The target is a PemK/MazF family toxin from a type II toxin-antitoxin system of Paenibacillus. The site is mostly strands, where a small hydrophobic patch lies among several lysines.

Target sequence: MTRSIGTRYCRGDIWVAKFSYYEDPTQYKMRPVIIISNDMLNESDDVIILAPITSARPRNDYDVVIDYWEDAGLDRASCIRVSKLTSFHKTFLKVKIGTLQSTDLESVLRVASSMFV

The binder, a nanobody of 117 residues, starts as: QVQLQESGGGLVQPGGSLRLSCAASGSISDIDVVGWYRQAPGKQREPVAISDNVDLSFYAEPVKGRFTISRDNAQNKVYLQMNSLKPEDTAVYYCWLERKSSSDESWGQGTQVTVSS

Folding the sequences together gives this model.
Amino acid sequence: MTRSIGTRYCRGDIWVAKFSYYEDPTQYKMRPVIIISNDMLNESDDVIILAPITSARPRNDYDVVIDYWEDAGLDRASCIRVSKLTSFHKTFLKVKIGTLQSTDLESVLRVASSMFV
Amino acid sequence: QVQLQESGGGLVQPGGSLRLSCAASGSISDIDVVGWYRQAPGKQREPVAISDNVDLSFYAEPVKGRFTISRDNAQNKVYLQMNSLKPEDTAVYYCWLERKSSSDESWGQGTQVTVSS
């Protein structure tokens, strides 16, 4: 069951979030993000841990190419910048646009884990 | 100090179309994000579509490909074109906006959309 504003936030879900530019914090860009934090944390806290999605080419080994981007609800080939993990308050997530396929989520979680070993 | 007034709701058969309109008045400077939410009976209010200040649009998964948000900044109006309507689209639809400081939101009173044979 989905709630208004307090919608269930599940690992692997793709949302659009509002981000400000580094150079000018009064400018905002809406961009897709992927929820990486597990369901227990998402349920128990006001904060969600997520990573941004971009249509730019991968820059390094911590950018994960999304193999099934269309099935995930994205408009074009995209990658996840896993090294840019960010904690956001749930209210910054504006609309859910899709969910990663399981194999893509597994790749994301593997890369995310590797950053800490 | 922003007043939002929706119109265009009504009763329509499955497969039909409706166009919702939202007129904004009052202190309307620095509007950043505009959008539509809906609330079905017994359910939480949920986001449907949003449009940012550079004309990018994002849609909730259940309505993608069927609904189109647009805005007329000269007339301070926001529209939601709803095509291929289904019974599960039955809800009160609310116009919504957010100023650049994400903490300043405004809501309309809602307009009923009923999709039924």

Numbering runs sequentially along each chain, not by an antibody scheme. Target Val16, Met30 and Val95 form the patch and meet the binder's CDR2, while target Lys18 and Lys94 pair with acidic binder residues. All structures and outcomes here come from computation, not measurement.

## Design 1

The swap p.Val54Pro replaces a CDR2 valine with no lasting target contact. Is predicted binding an improvement or a regression over the starting design?

Neither; it performs on par. Proline also makes no steady contact, and the start remains the current lead.

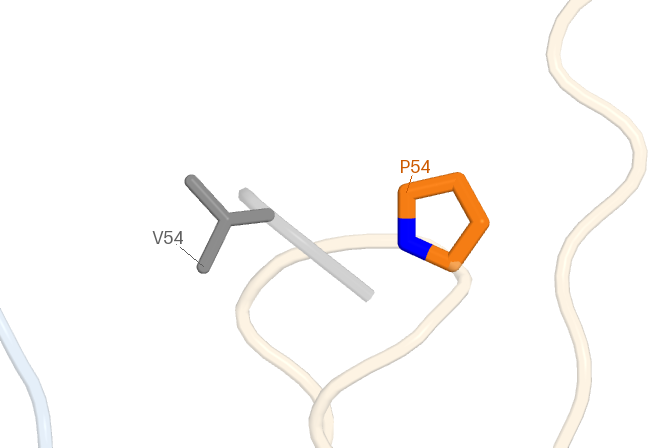
The p.Val54Pro swap, old side chain gray and new orange; target residues, blue in close-ups, are too distant to appear. Here and below, any dashes link polar atoms that lie close in one sampled model; a bond that most other predictions lack is treated as absent in the text.

## Design 2

In CDR2, Phe58 rests against target Val16 and Met30. Is predicted binding preserved, improved or reduced following p.Phe58Leu?

Greatly reduced, and the binder cannot be placed reliably. Leucine is hydrophobic too, but probably covers the patch less well than a broad ring.

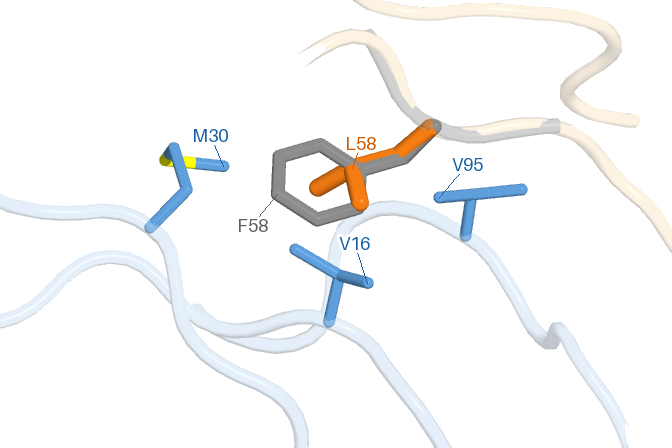
The p.Phe58Leu swap, overlaid on the earlier pose, with target Val16, Met30 and Val95.

## Design 3

The backbone of CDR3 Arg99 hydrogen-bonds to target Lys18. Does p.Arg99Asn leave modelled binding better or worse than the current lead's?

Worse, with an uncertain pose. Asparagine offers the same backbone groups, so that contact alone does not explain the loss.

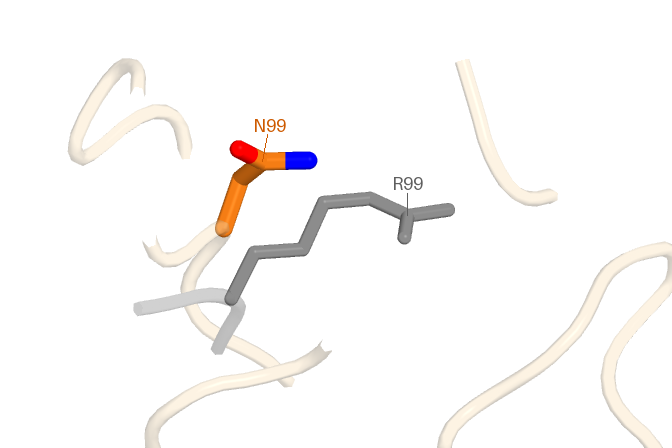
The p.Arg99Asn swap, with no target residue near enough to draw.

## Design 4

Ile50 in CDR2 leans on target Val95. Where is p.Ile50Phe predicted to land relative to the current lead?

Far below it. No dependable pose emerges; the larger, rigid ring may crowd a space that isoleucine fits.

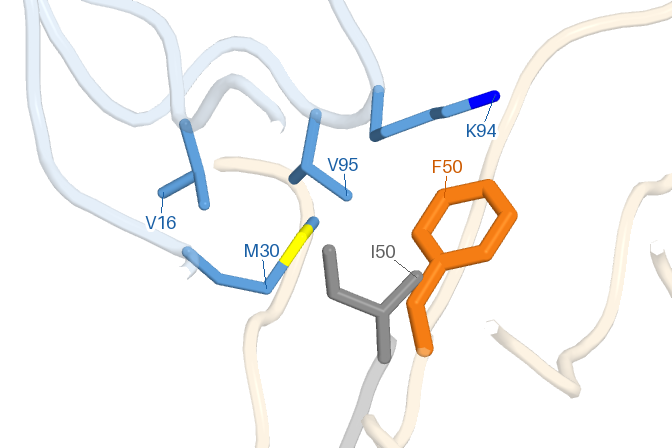
The p.Ile50Phe swap beside target Val16, Met30, Lys94 and Val95.

## Design 5

The swap p.Phe58Asn puts a small amide in place of the ring touching target Val16 and Met30. Is this a predicted improvement or a regression?

A large regression, with no trustworthy placement. A short polar group is probably a poor partner for these nonpolar side chains.

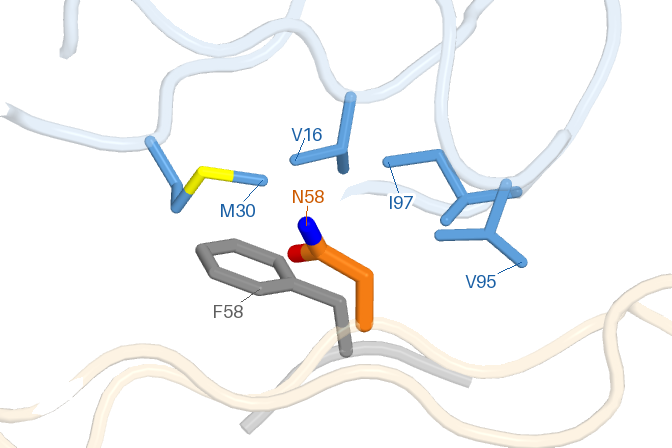
The p.Phe58Asn swap, overlaid on the earlier pose, with target Val16, Met30, Val95 and Ile97.

## Design 6

With p.Phe58Ile, a branched hydrocarbon replaces the ring on target Val16 and Met30. Is computed binding preserved, improved or reduced?

Sharply reduced, and the pose is unresolved. As with leucine, hydrophobicity seems insufficient without the ring's size and flat shape.

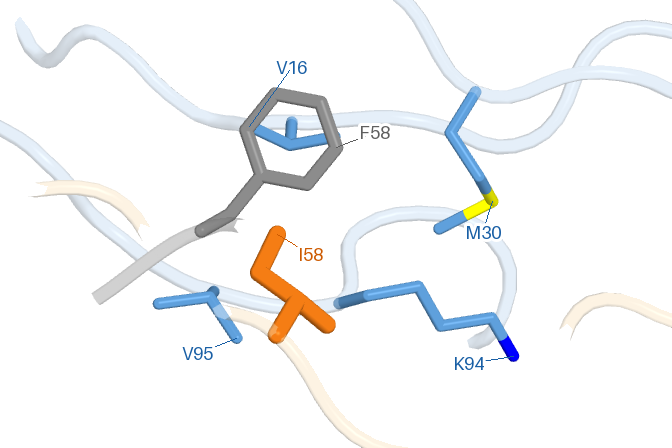
The p.Phe58Ile swap near target Val16, Met30, Lys94 and Val95.

## Design 7

The swap p.Phe58Asp brings a negative charge to the position contacting target Val16 and Met30. Is binding expected to be better or worse?

Far worse, with no convincing pose. The swap likely sacrifices packing and adds the cost of stripping water from a carboxylate.

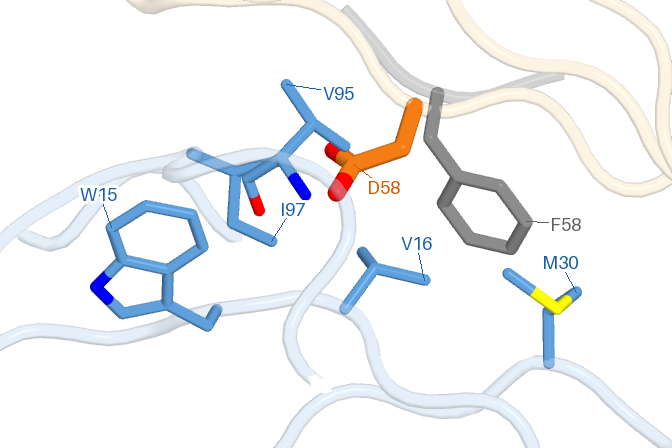
The p.Phe58Asp swap, overlaid on the earlier pose, with target Trp15, Val16, Met30, Val95 and Ile97.

## Design 8

Tyr59 in CDR2 only grazes target Val95, Lys96 and Ile97. Where does the prediction put p.Tyr59Leu against the current lead?

Below it, with the binder's placement in doubt. Such light contacts hardly explain this; perhaps the ring supports the binder's own structure.

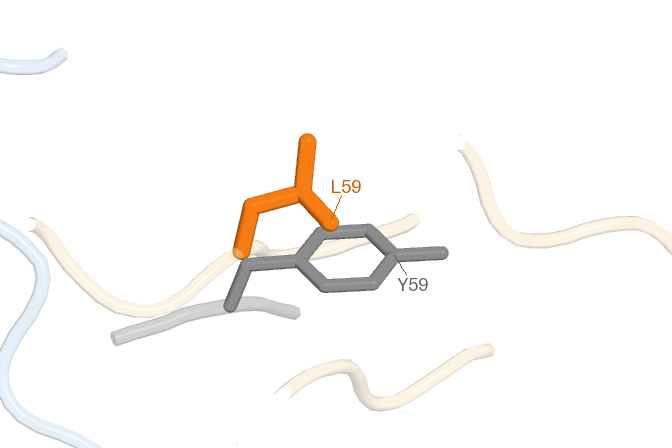
The p.Tyr59Leu swap, with no target residue in drawing range.

## Design 9

Glu98 in CDR3 forms salt bridges with target Lys18 and Lys94. Is p.Glu98Val an improvement or a regression in modelled binding?

A regression, without a reliable pose. Valine cannot pair with either lysine, which is the likely cost. The starting design is still the current lead.

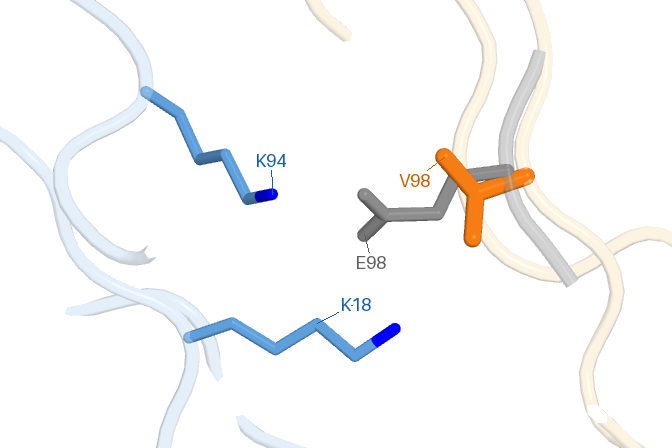
The p.Glu98Val swap, overlaid on the earlier pose, with target Lys18 and Lys94.

## Design 10

In CDR1, Asp30 has no regular target contact and Val33 just brushes target Lys18 and Met30. Is predicted binding preserved, improved or reduced following p.Asp30Asn + p.Val33Tyr?

Improved, and both swaps enter the current lead. Asn30 makes no steady contact, while Tyr33 lies against target Tyr28 and Met30 and hydrogen-bonds to the latter's backbone.

The binder also shifts. Its Glu61 gains a salt bridge with target Lys96, its Glu98 hydrogen-bonds to target Tyr28, and its Ile50 moves from target Val95 to Met30. Binder Pro47 and Asp52 lose their packing against target Lys94 and Met30, respectively. The added ring may help, but the two swaps cannot be credited separately.

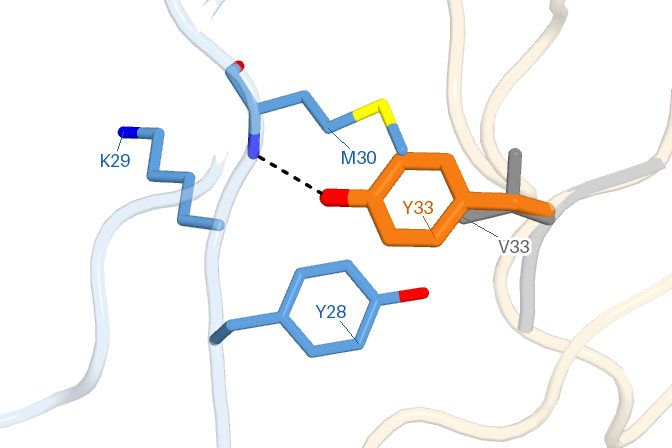
The p.Val33Tyr swap, old binder overlaid on the new pose, with target Tyr28, Lys29 and Met30.

## Design 11

Binder Tyr33 now engages target Tyr28 and Met30, while binder Tyr59 skims target Val95, Lys96 and Ile97. Does p.Tyr33Val + p.Tyr59Phe leave predicted binding better or worse?

Neither; it looks about equal, and the current lead stays. Val33 packs against target Lys18 and Met30, and Phe59 keeps the same light contacts. As the pose moves, binder Asp32 gains a salt bridge to target Lys18 and binder Tyr37 meets target Arg3, but binder Glu61 lets go of target Lys96. These changes may offset each other, and they caution against attributing the previous gain to Tyr33 alone.

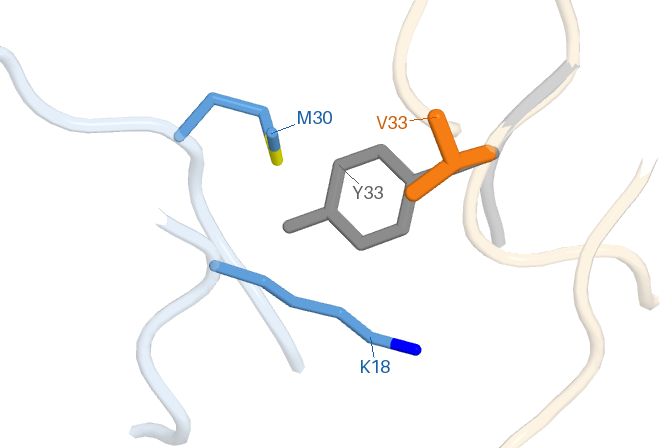
The p.Tyr33Val swap, old binder overlaid on the new pose, with target Lys18 and Met30.

## Design 12

In the current lead, CDR1 Asp32 has no steady target partner, though it originally paired with target Lys18. Where is p.Asp32Tyr predicted to land?

Above the current lead, which it replaces. Tyr32 has no steady partner either, so the effect seems indirect. Binder Tyr33 now packs against target Lys18, giving up target Tyr28 and its hydrogen bond to target Met30. Framework Gln44 packs against and hydrogen-bonds to target Ser4, while binder Ile50 leaves target Met30.

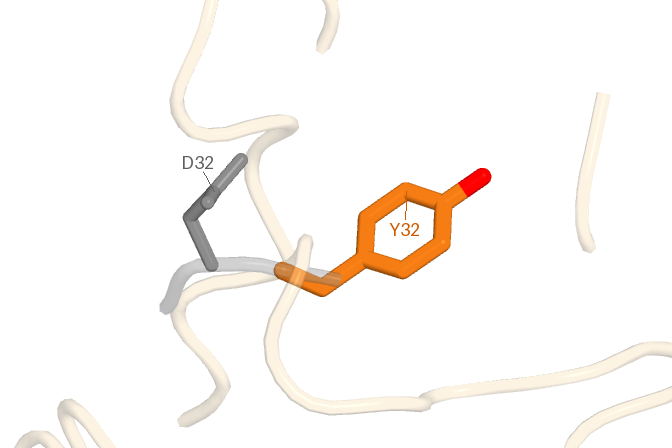
The p.Asp32Tyr swap, old binder overlaid on the new pose, with no target residue close enough to show.

## Design 13

The swap p.Tyr33Phe removes the hydroxyl from the CDR1 ring touching target Lys18 and Met30. Is computed binding an improvement or a regression?

An improvement, and it is carried forward. Phe33 contacts target Lys18, Tyr28, Lys29 and Met30, although binder Gln44 loses its packing against target Ser4. With no hydroxyl to satisfy, the ring may settle better among the methionine, the aromatic ring and the lysines' hydrocarbon stems.

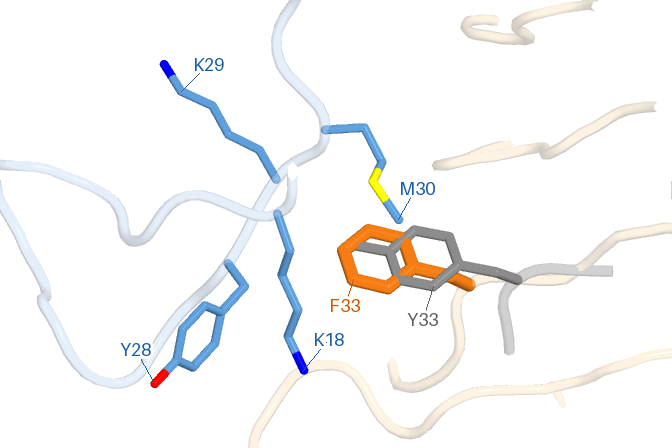
The p.Tyr33Phe swap among target Lys18, Tyr28, Lys29 and Met30.

## Design 14

Asp104 in CDR3 makes no persistent target contact. Is modelled binding preserved, improved or reduced following p.Asp104Leu?

Preserved. Leucine finds no steady partner either, which probably explains the indifference, and the swap is not kept.

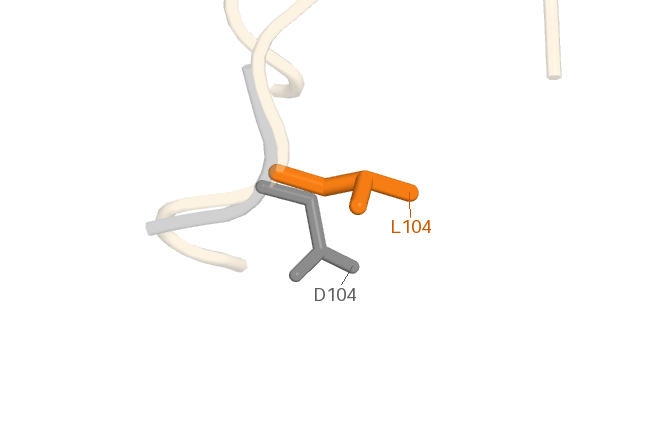
The p.Asp104Leu swap, with no target residue near enough to appear.

## Design 15

Val54 in CDR2 still lacks a stable target contact. With CDR1 now altered, does p.Val54Pro leave predicted binding better or worse?

Better, and it joins the current lead. Pro54 adds no steady contact to explain this. Proline restricts the backbone and may steady CDR2, but since the same swap is neutral in the starting design, any benefit appears to depend on context.

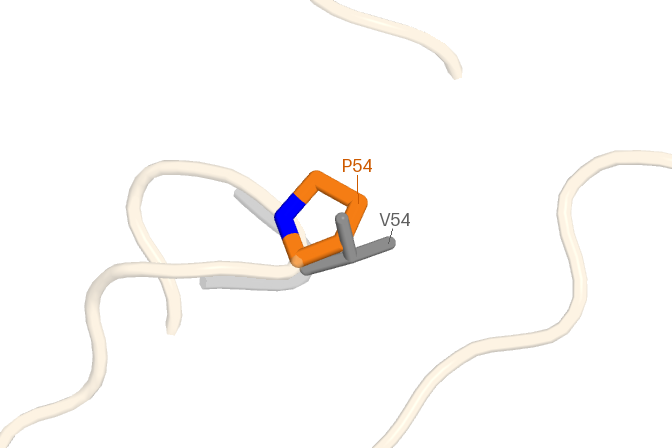
The p.Val54Pro swap, with the target too distant to draw.

## Design 16

Binder Phe58 sits on target Val16 and Met30, and the backbone of CDR3 Ser102 hydrogen-bonds to target Lys18. Where is p.Phe58Tyr + p.Ser102Met predicted to land relative to the current lead?

Below it, so neither swap is kept. Tyr58 retains both contacts and adds target Pro32, and Met102 keeps the backbone bond. A hydroxyl on the nonpolar patch or methionine's bulk could be responsible; the contacts do not settle it.

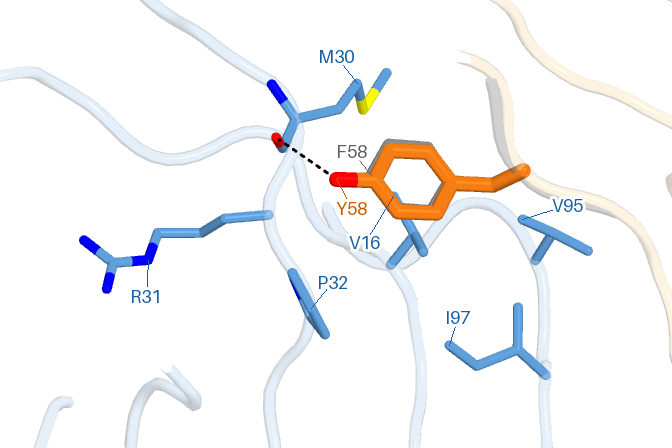
The p.Phe58Tyr swap with target Val16, Met30, Arg31, Pro32, Val95 and Ile97.

## Which design is best overall?

Design 15, carrying p.Asp30Asn + p.Asp32Tyr + p.Val33Phe + p.Val54Pro, is predicted to bind far better than the start, with a confidently modelled interface.

Its sequence: QVQLQESGGGLVQPGGSLRLSCAASGSISNIYFVGWYRQAPGKQREPVAISDNPDLSFYAEPVKGRFTISRDNAQNKVYLQMNSLKPEDTAVYYCWLERKSSSDESWGQGTQVTVSS

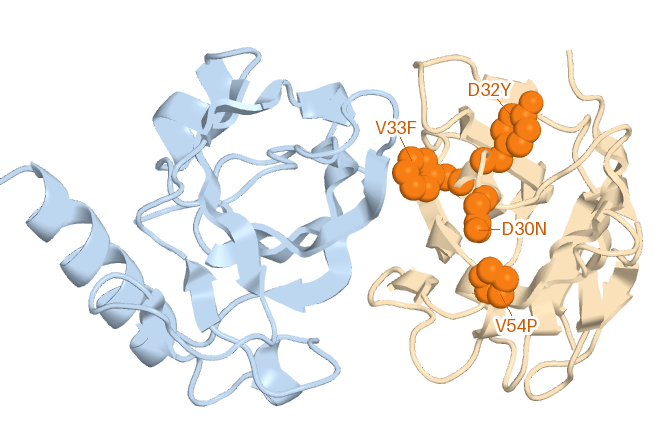
The final complex, target pale blue and binder pale orange, with side chains that differ from the start as orange spheres.

## What does this target want from a binder?

The predictions favor a closely fitted hydrophobic core: Phe58 on target Val16 and Met30, Ile50 on target Lys94 and Val95, and Phe33 against target Lys18 and Tyr28 through Met30. Binder Pro47 adds packing on target Val95, and binder Asp52 hydrogen-bonds to the backbone of target Met30.

Around that core, they favor complementary charges: Glu98 with target Lys18 and Lys94, Glu61 with target Lys96, and Lys64 with target Asp75, though only Glu98 is tested by a swap. Binder Tyr32 and Pro54 help in context without steady contacts.

They disfavor aliphatic or small polar residues at binder position 58, phenylalanine's bulk at 50 and loss of the acid at 98, as well as leucine at 59 and asparagine at 99.